A binder for this site on a UPF0033 domain-containing protein from Alphaproteobacteria had to cover a patch of nonpolar side chains while accommodating the lysines and the aspartate around it. Burying such a patch is generally favorable, whereas burying a charge without a partner is costly. The binder was an antibody Fv with heavy and light chains. All structures and binding outcomes described here were computed predictions rather than measurements.

Target sequence: MTGNNITISLLGLKCPMPVLKANKKVKSYKSGDIINFLVDDESAPKDFEIFCETKGYKILKIQKEKFITISIKI

Starting design: VH: QVQLQESGPGLVKPSETLSLTCTVSGFSISSYDLHWVRQAPGKGLEWLGVIDKEGDAFYNTPFTSRLTISVDTSKNQFSLKLSSVTAADTAVYYCARQTATYFDHWGQGTLVTVSS VL: EIVLTQSPDFQSVTPKEKVTITCRASQSSSVPLHWYQQKPDQSPKLLIKHTSTLASGIPSRFSGSGSGTDFTLTINSLEAEDAATYYCQQAYNGKITFGQGTKLEIK

Predicted complex (target, then binder):
Amino acid sequence: MTGNNITISLLGLKCPMPVLKANKKVKSYKSGDIINFLVDDESAPKDFEIFCETKGYKILKIQKEKFITISIKI
Amino acid sequence: QVQLQESGPGLVKPSETLSLTCTVSGFSISSYDLHWVRQAPGKGLEWLGVIDKEGDAFYNTPFTSRLTISVDTSKNQFSLKLSSVTAADTAVYYCARQTATYFDHWGQGTLVTVSS
Amino acid sequence: EIVLTQSPDFQSVTPKEKVTITCRASQSSSVPLHWYQQKPDQSPKLLIKHTSTLASGIPSRFSGSGSGTDFTLTINSLEAEDAATYYCQQAYNGKITFGQGTKLEIK
């Protein structure tokens, strides 16, 4: 199991911005990397499910605590 | 007084670049996500794209190869350039300010006609 | 991709009557839906935000409701100045999407 594990904050962004910013950010990383996105928009998890399905990324987990962490493998 | 106002040429020749500017007042452009929306004569509203608070631009899928949105913070303006226009790009062009997930303020709109 | 389909496309209505306009989203979500009013030769104006909250200055004869895929705009007693085209809108899946519009005319 190799690759980077990075956290990127998307806090404060409202739809449609979280997945738009995420798509731009992932271009700086490569297949096998894990990216943990921090979001606070309640609609973001569903947007990321569609985004990952479209791009062929895997959602590893979605944790909801103080804010939402969406972990994906690209 | 929050205001947005579109400006630019009303007539553009086919294959050329349509260029519009939105001048805003009553707020800082770096505090809001700002959008371009257009409406062909007799048709509905079509979202073109957005420039965010950090100056990153994002475009609706049909326009990704032709559309550029940019900002000039010193002039409190953001701009639209649409290349390789055809008659199908004839429309009223609006700039709009996003709050939450809706548009709370719109410009008056400017008609751009693409005609040979 | 989400499509917002409004019904009807056009309606001619007698003053004082109740008008109902629907907006159907092609995918179910918890995403709020917004409504705009556009009078002839004018820019759109925010009418209802977050499905059911009136925007500032909007008369109480306007109301909105719905959830999931089905949303409704109601004008309880139509007035002459309500002749306009109405659009629904959502921000969903990285896009801003508008319905195709519903034009209301006065008989």

Numbering runs sequentially along each chain, not by an antibody scheme, and residues without a heavy or light label belong to the target. At the start, heavy Asp33, Val50, Asp52 and Phe58 surrounded target Met17, while heavy Asp52, Glu54 and Asp56 formed salt bridges with target Lys21. The third light-chain loop met target Cys15, Pro16, Asp47 and Ile50.

## Trial 1: heavy 100

Aspartate in place of heavy Ala100 helped predicted binding and was carried forward. Both side chains only grazed target Lys14 and Cys15, and heavy Asp52 lost its contact with Met17. A negative charge near Lys14 may have been favorable, although no salt bridge appeared to explain the gain.

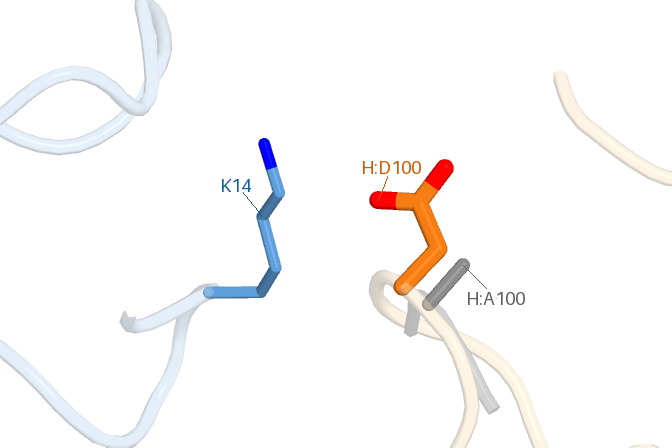
Aspartate (orange) in place of heavy Ala100 (gray), with target Lys14 in blue. Throughout, dashed lines are the polar contacts of just the one model drawn; the description keeps to bonds found in a majority of the models.

## Trial 2: heavy 58

Leucine in place of heavy Phe58 was assessed, and the verdict was a loss of predicted binding. The ring had lain against target Met17, Leu20, Lys21 and Lys24, whereas leucine reached only Pro16 and Leu20. Contacts also shifted elsewhere, and a new salt bridge from heavy Asp100 to Lys14 did not compensate. A broad ring probably covered this helix better.

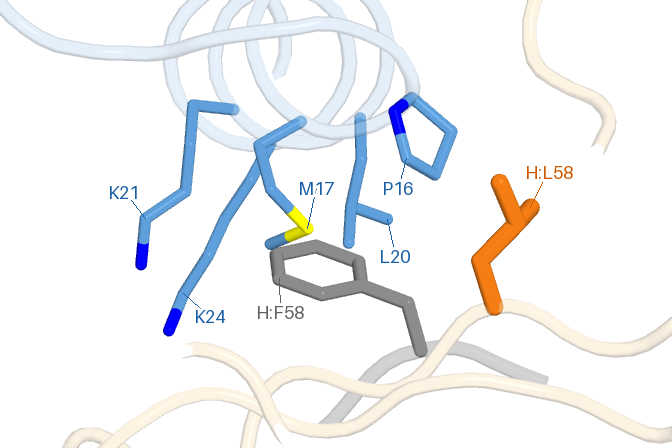
Leucine in place of heavy Phe58, with target Pro16, Met17, Leu20, Lys21 and Lys24.

## Trial 3: heavy 56, light 92

The variant with proline in place of heavy Asp56 and lysine in place of light Tyr92 was predicted to bind far worse than the best design so far. The aspartate had paired with target Lys21 and Lys24, and the tyrosine had rested on Ile50. The complex could not be modelled reliably, so the loss of the salt bridges remained only a plausible cause.

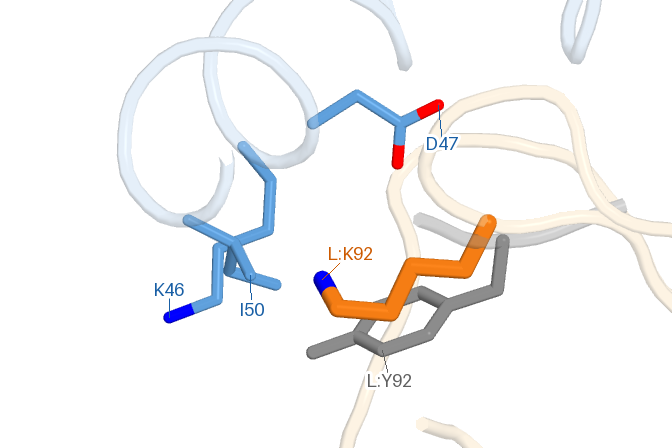
Lysine in place of light Tyr92, overlaid on the earlier pose with target Lys46, Asp47 and Ile50.

## Trial 4: heavy 100, light 91 and 94

With glycine in place of heavy Asp100, lysine in place of light Ala91 and leucine in place of light Gly94, predicted affinity fell sharply. Light Ala91 had sat against target Cys15, and light Gly94 had skimmed Pro16, Val19, Leu20 and Asp47. Larger side chains may have crowded this surface, but no dependable structure emerged and the edits could not be separated.

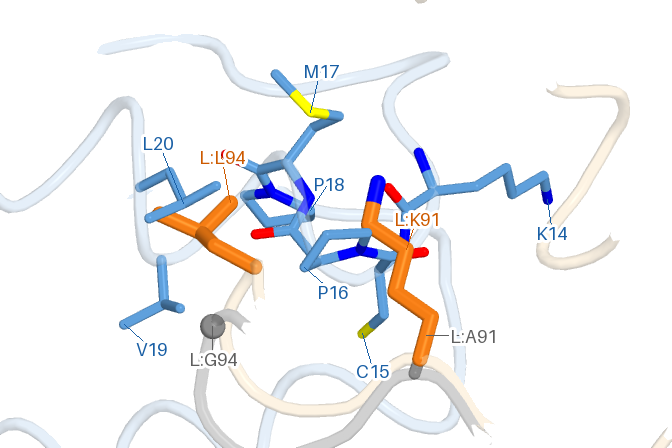
Leucine in place of light Gly94 and lysine in place of light Ala91, overlaid on the earlier pose with target Lys14 through Leu20.

## Trial 5: light 92 and 96

For asparagine in place of light Tyr92 and tryptophan in place of light Ile96, modelled affinity was compromised. Asparagine gave up the contact with target Ile50. Tryptophan extended beyond Pro16 to Met17 and Leu20, but heavy Asp33 and Val50 left Met17, and heavy Gln98 lost its hydrogen bond to Cys15. The large ring may have displaced these heavy-chain contacts.

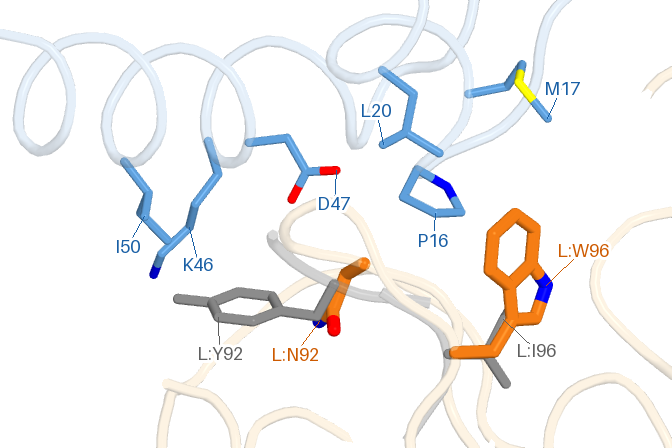
Tryptophan in place of light Ile96 and asparagine in place of light Tyr92, with target Pro16, Met17, Leu20, Asp47 and Ile50.

## Trial 6: heavy 98, light 30

Tyrosine in place of heavy Gln98, evaluated with lysine in place of light Ser30, neither helped nor hurt predicted binding. Tyrosine preserved the hydrogen bond to the backbone of target Cys15 and added packing against Pro16, while lysine merely brushed Glu42. Heavy Asp52 regained Met17 as heavy Thr101 lost Cys15, suggesting an even exchange. Neither edit was kept.

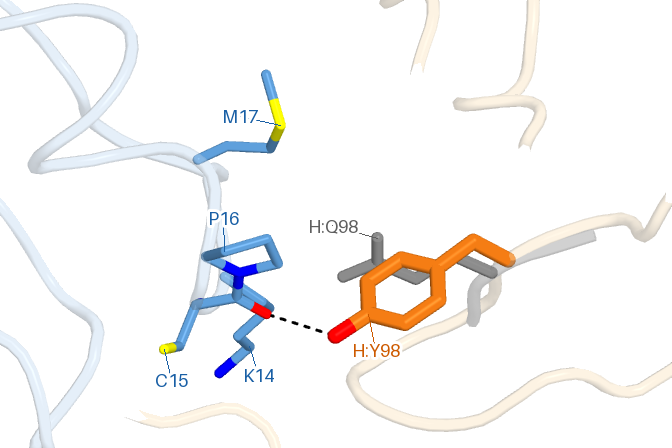
Tyrosine in place of heavy Gln98, with target Lys14 through Met17.

## Trial 7: heavy 50

For phenylalanine in place of heavy Val50, the verdict was a large loss of predicted binding. Valine had fitted against target Met17, and the variant could not be placed with confidence. The space beside the methionine was probably too tight for an aromatic ring.

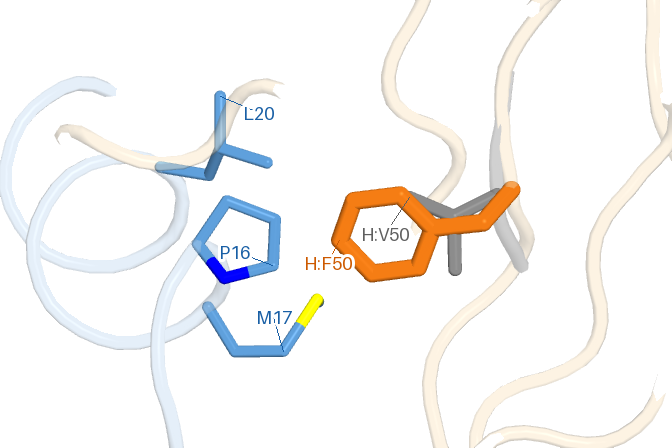
Phenylalanine in place of heavy Val50, overlaid on the earlier pose with target Pro16, Met17 and Leu20.

## Trial 8: heavy 56

The variant with glutamine in place of heavy Asp56 was judged far worse in computed binding than the best design so far. Glutamine still lay against target Lys24, but its neutral amide could not reproduce the salt bridges to Lys21 and Lys24. This single edit pointed to the value of a negative charge beside these lysines.

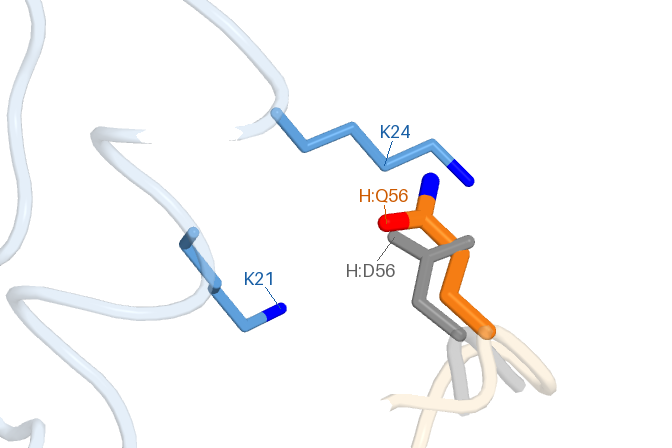
Glutamine in place of heavy Asp56, with target Lys21 and Lys24.

## Trial 9: heavy 52 and 58

With asparagine in place of heavy Asp52 and histidine in place of heavy Phe58, expected affinity dropped steeply. The edits removed a charge paired with target Lys21 and made the ring that had covered Met17 and Leu20 smaller and more polar. No trustworthy arrangement of the complex was found, and either edit could have been responsible.

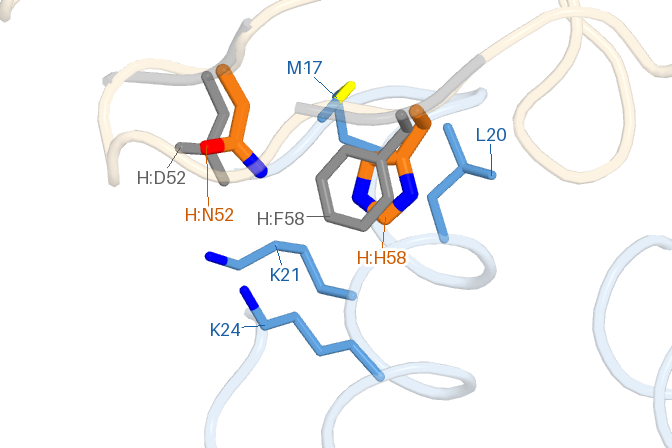
Histidine in place of heavy Phe58 and asparagine in place of heavy Asp52, overlaid on the earlier pose with target Met17, Leu20, Lys21 and Lys24.

## Trial 10: heavy 98

Predicted affinity was compromised by phenylalanine in place of heavy Gln98. The ring met target Pro16 but made no hydrogen bond to Cys15. Heavy Asp33, Val50 and Thr101 lost contacts, while heavy Asp52 and Asp100 gained them. Because tyrosine had kept the hydrogen bond and been tolerated, a donor at this position appeared to matter.

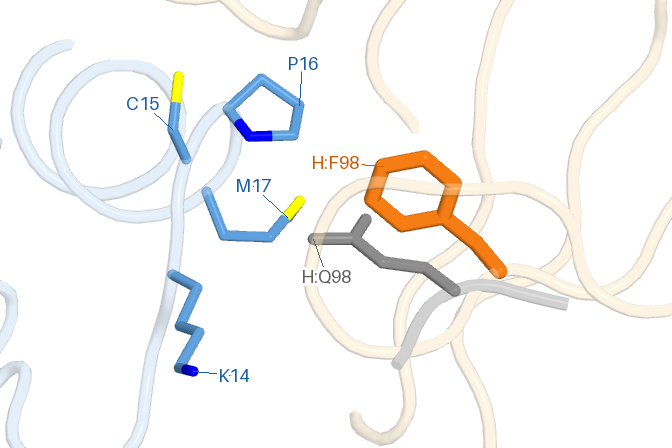
Phenylalanine in place of heavy Gln98, with target Lys14 through Met17.

## Trial 11: heavy 58, light 30 and 92

Together, tyrosine in place of heavy Phe58, arginine in place of light Ser30 and threonine in place of light Tyr92 left predicted binding about the same, and none was kept. The new ring covered the same helical residues as the old. Threonine traded packing against target Ile50 for a hydrogen bond to Asp47, and arginine scarcely reached Ser43. Heavy Asp56 lost its bridge to Lys21 and its packing against Lys24, but remained paired with the latter.

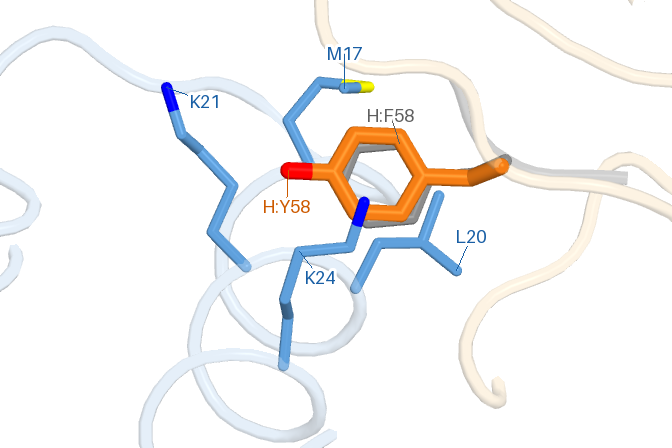
Tyrosine in place of heavy Phe58, with target Met17, Leu20, Lys21 and Lys24.

## Trial 12: heavy 33, 50 and 98

Tryptophan in place of heavy Asp33, tyrosine in place of heavy Val50 and valine in place of heavy Gln98 brought a large loss of predicted binding. Bulky rings replaced smaller neighbors of target Met17, and valine's side chain could not donate a hydrogen bond to Cys15. Crowding and the missing bond were both plausible causes, but the new contacts were too uncertain to interpret.

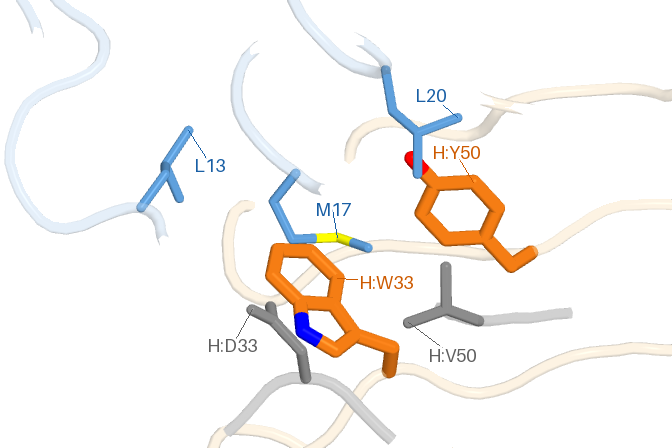
Tryptophan in place of heavy Asp33 and tyrosine in place of heavy Val50, with target Leu13, Met17 and Leu20.

## Trial 13: heavy 33 and 98

The variant with tryptophan in place of heavy Asp33 and isoleucine in place of heavy Gln98 was predicted to bind far worse than the best design so far. Even with heavy Val50 intact, no reliable binding geometry emerged. Added bulk beside target Met17 again coincided with removal of the donor to Cys15, so neither could be singled out.

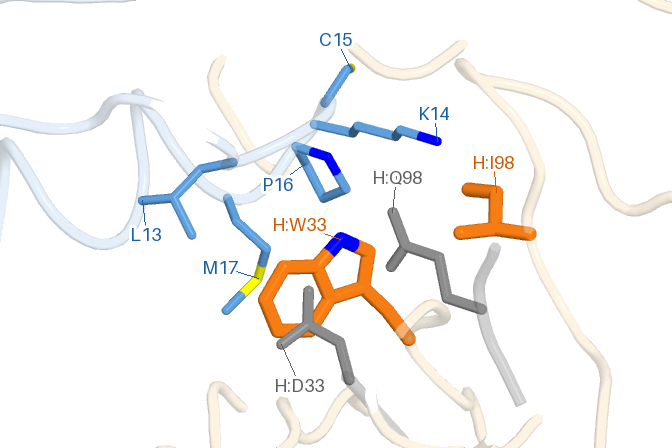
Tryptophan in place of heavy Asp33 and isoleucine in place of heavy Gln98, with target Leu13 through Met17.

## Trial 14: heavy 52

With arginine in place of heavy Asp52, computed affinity fell greatly. The aspartate had formed a salt bridge with target Lys21, whereas the variant's placement was uncertain. A long, positive side chain probably repelled the lysine, crowded its surroundings, or both.

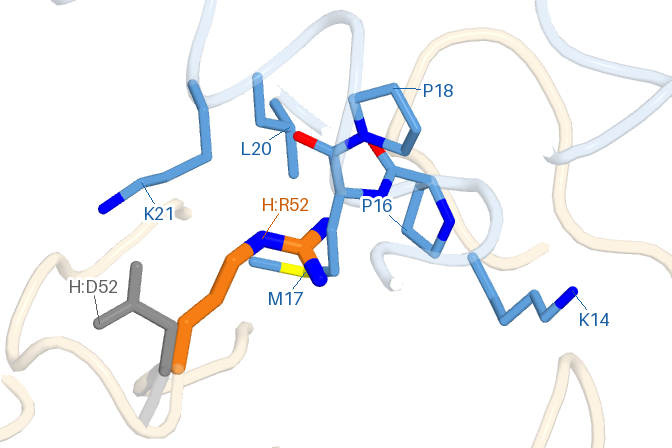
Arginine in place of heavy Asp52, overlaid on the earlier pose with target Lys14, Met17, Leu20 and Lys21.

## Trial 15: heavy 58 and 98, light 93

For isoleucine in place of heavy Phe58, tryptophan in place of heavy Gln98 and valine in place of light Asn93, predicted affinity was severely compromised. The original residues had respectively covered the helix around target Leu20, bonded to Cys15, and engaged Asp47 and Ile50. Losing the ring at heavy 58 may have contributed, as with leucine, but there was no credible structure to show it.

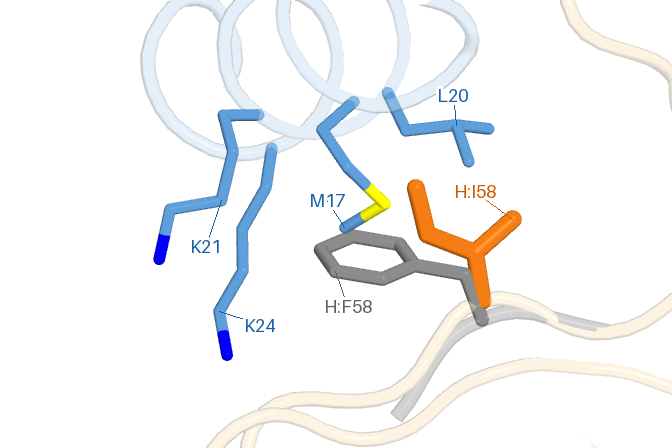
Isoleucine in place of heavy Phe58, overlaid on the earlier pose with target Met17, Leu20, Lys21 and Lys24.

## Trial 16: heavy 54, 58 and 100

Aspartate in place of heavy Glu54, tyrosine in place of heavy Phe58 and alanine in place of heavy Asp100 greatly hurt predicted binding. The new contacts could not be established. Since the tyrosine had been tolerated before, suspicion fell on the shorter acid, which might not reach target Lys21 as glutamate had, and on the removal of the charge near Lys14.

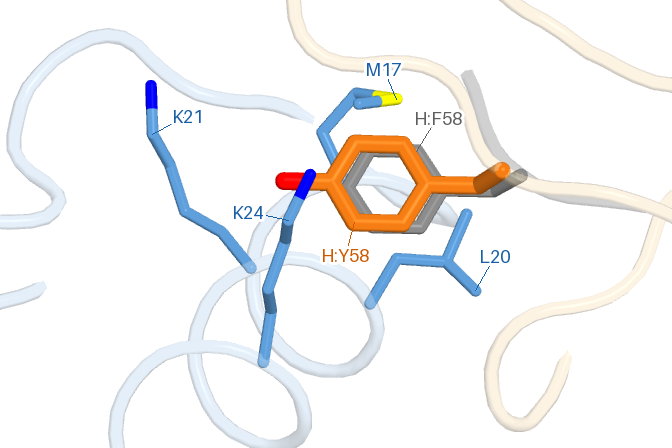
Tyrosine in place of heavy Phe58, with target Met17, Leu20, Lys21 and Lys24.

## Trial 17: light 31 and 92

Serine in place of light Val31 and lysine in place of light Tyr92 gave a gain in predicted binding, and both were carried forward. Serine, like valine, only grazed target Ser43. Lysine left Ile50 and lay at the margin of Cys15 and Asp47, while heavy Asp52 regained Met17. Attraction to Asp47 was possible, but the contacts did not clearly explain the gain. The same lysine had appeared in trial 3, making proline the likelier problem there.

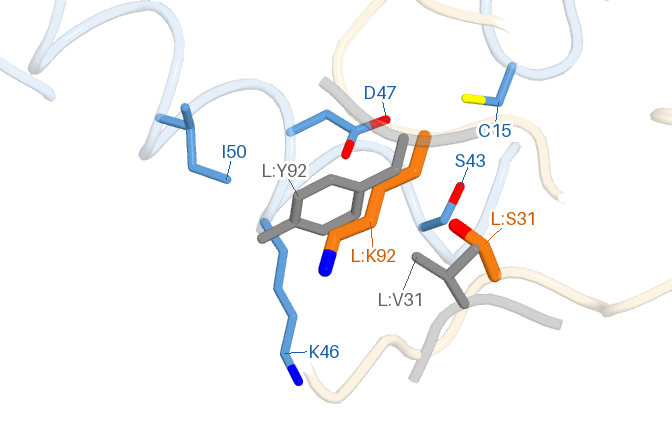
Lysine in place of light Tyr92 and serine in place of light Val31, with target Cys15, Ser43, Asp47 and Ile50.

## Trial 18: heavy 52, light 30 and 31

The variant with glycine in place of heavy Asp52, glutamine in place of light Ser30 and histidine in place of light Ser31 was predicted to bind better than the best design so far, and was kept. Histidine settled against target Ser43, Lys46 and Asp47 and formed a hydrogen bond to Asp47, while glutamine stayed peripheral. Glycine gave up a salt bridge to Lys21 and close packing against it and Met17, and heavy Asp56 lost its hold on Lys24. The histidine contacts may have outweighed these losses, although no variant isolated them.

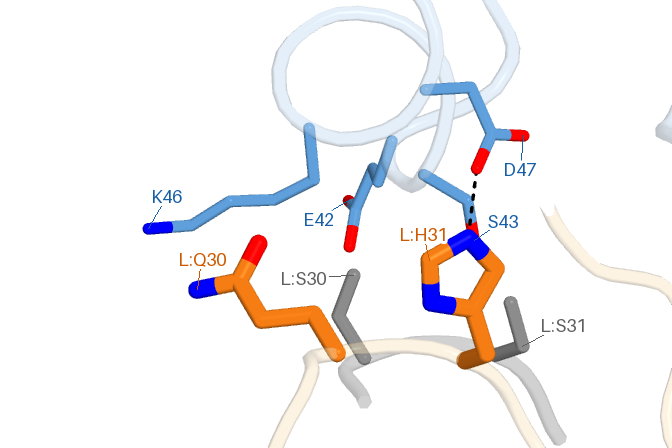
Histidine in place of light Ser31 and glutamine in place of light Ser30, with target Glu42, Ser43, Lys46 and Asp47.

## The final design

The best design overall came from trial 18 and differed from the start at heavy Gly52 and Asp100 and light Gln30, His31 and Lys92. It was predicted to bind far better than the start, with a confidently modelled interface.

Final design: VH: QVQLQESGPGLVKPSETLSLTCTVSGFSISSYDLHWVRQAPGKGLEWLGVIGKEGDAFYNTPFTSRLTISVDTSKNQFSLKLSSVTAADTAVYYCARQTDTYFDHWGQGTLVTVSS VL: EIVLTQSPDFQSVTPKEKVTITCRASQSSQHPLHWYQQKPDQSPKLLIKHTSTLASGIPSRFSGSGSGTDFTLTINSLEAEDAATYYCQQAKNGKITFGQGTKLEIK

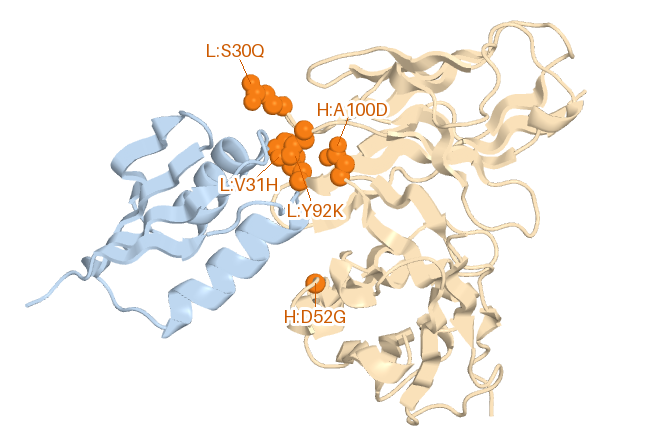
The final complex, with the target in pale blue, the binder in pale orange and side chains that differ from the start as orange spheres.

The predictions favored a close fit around target Pro16, Met17 and Leu20, with phenylalanine or tyrosine at heavy 58, compact residues at heavy 33 and 50, and isoleucine at light 96. Around this core they favored acids at heavy 54 and 56 facing Lys21, aspartate at heavy 100 near Lys14, and a hydrogen-bond donor at heavy 98 for the Cys15 backbone. Near Asp47, the preferred combination was light His31, Lys92 and Asn93.

The acid at heavy 52 was dispensable in the final combination, but arginine there was strongly disfavored. The other clearest changes to avoid were a ring at heavy 50, a neutral side chain at heavy 56, an aliphatic one at heavy 58 and a purely nonpolar one at heavy 98. Added bulk at heavy 33 and light 91, 94 and 96 also accompanied weaker predicted binding, though it was tested only alongside other edits.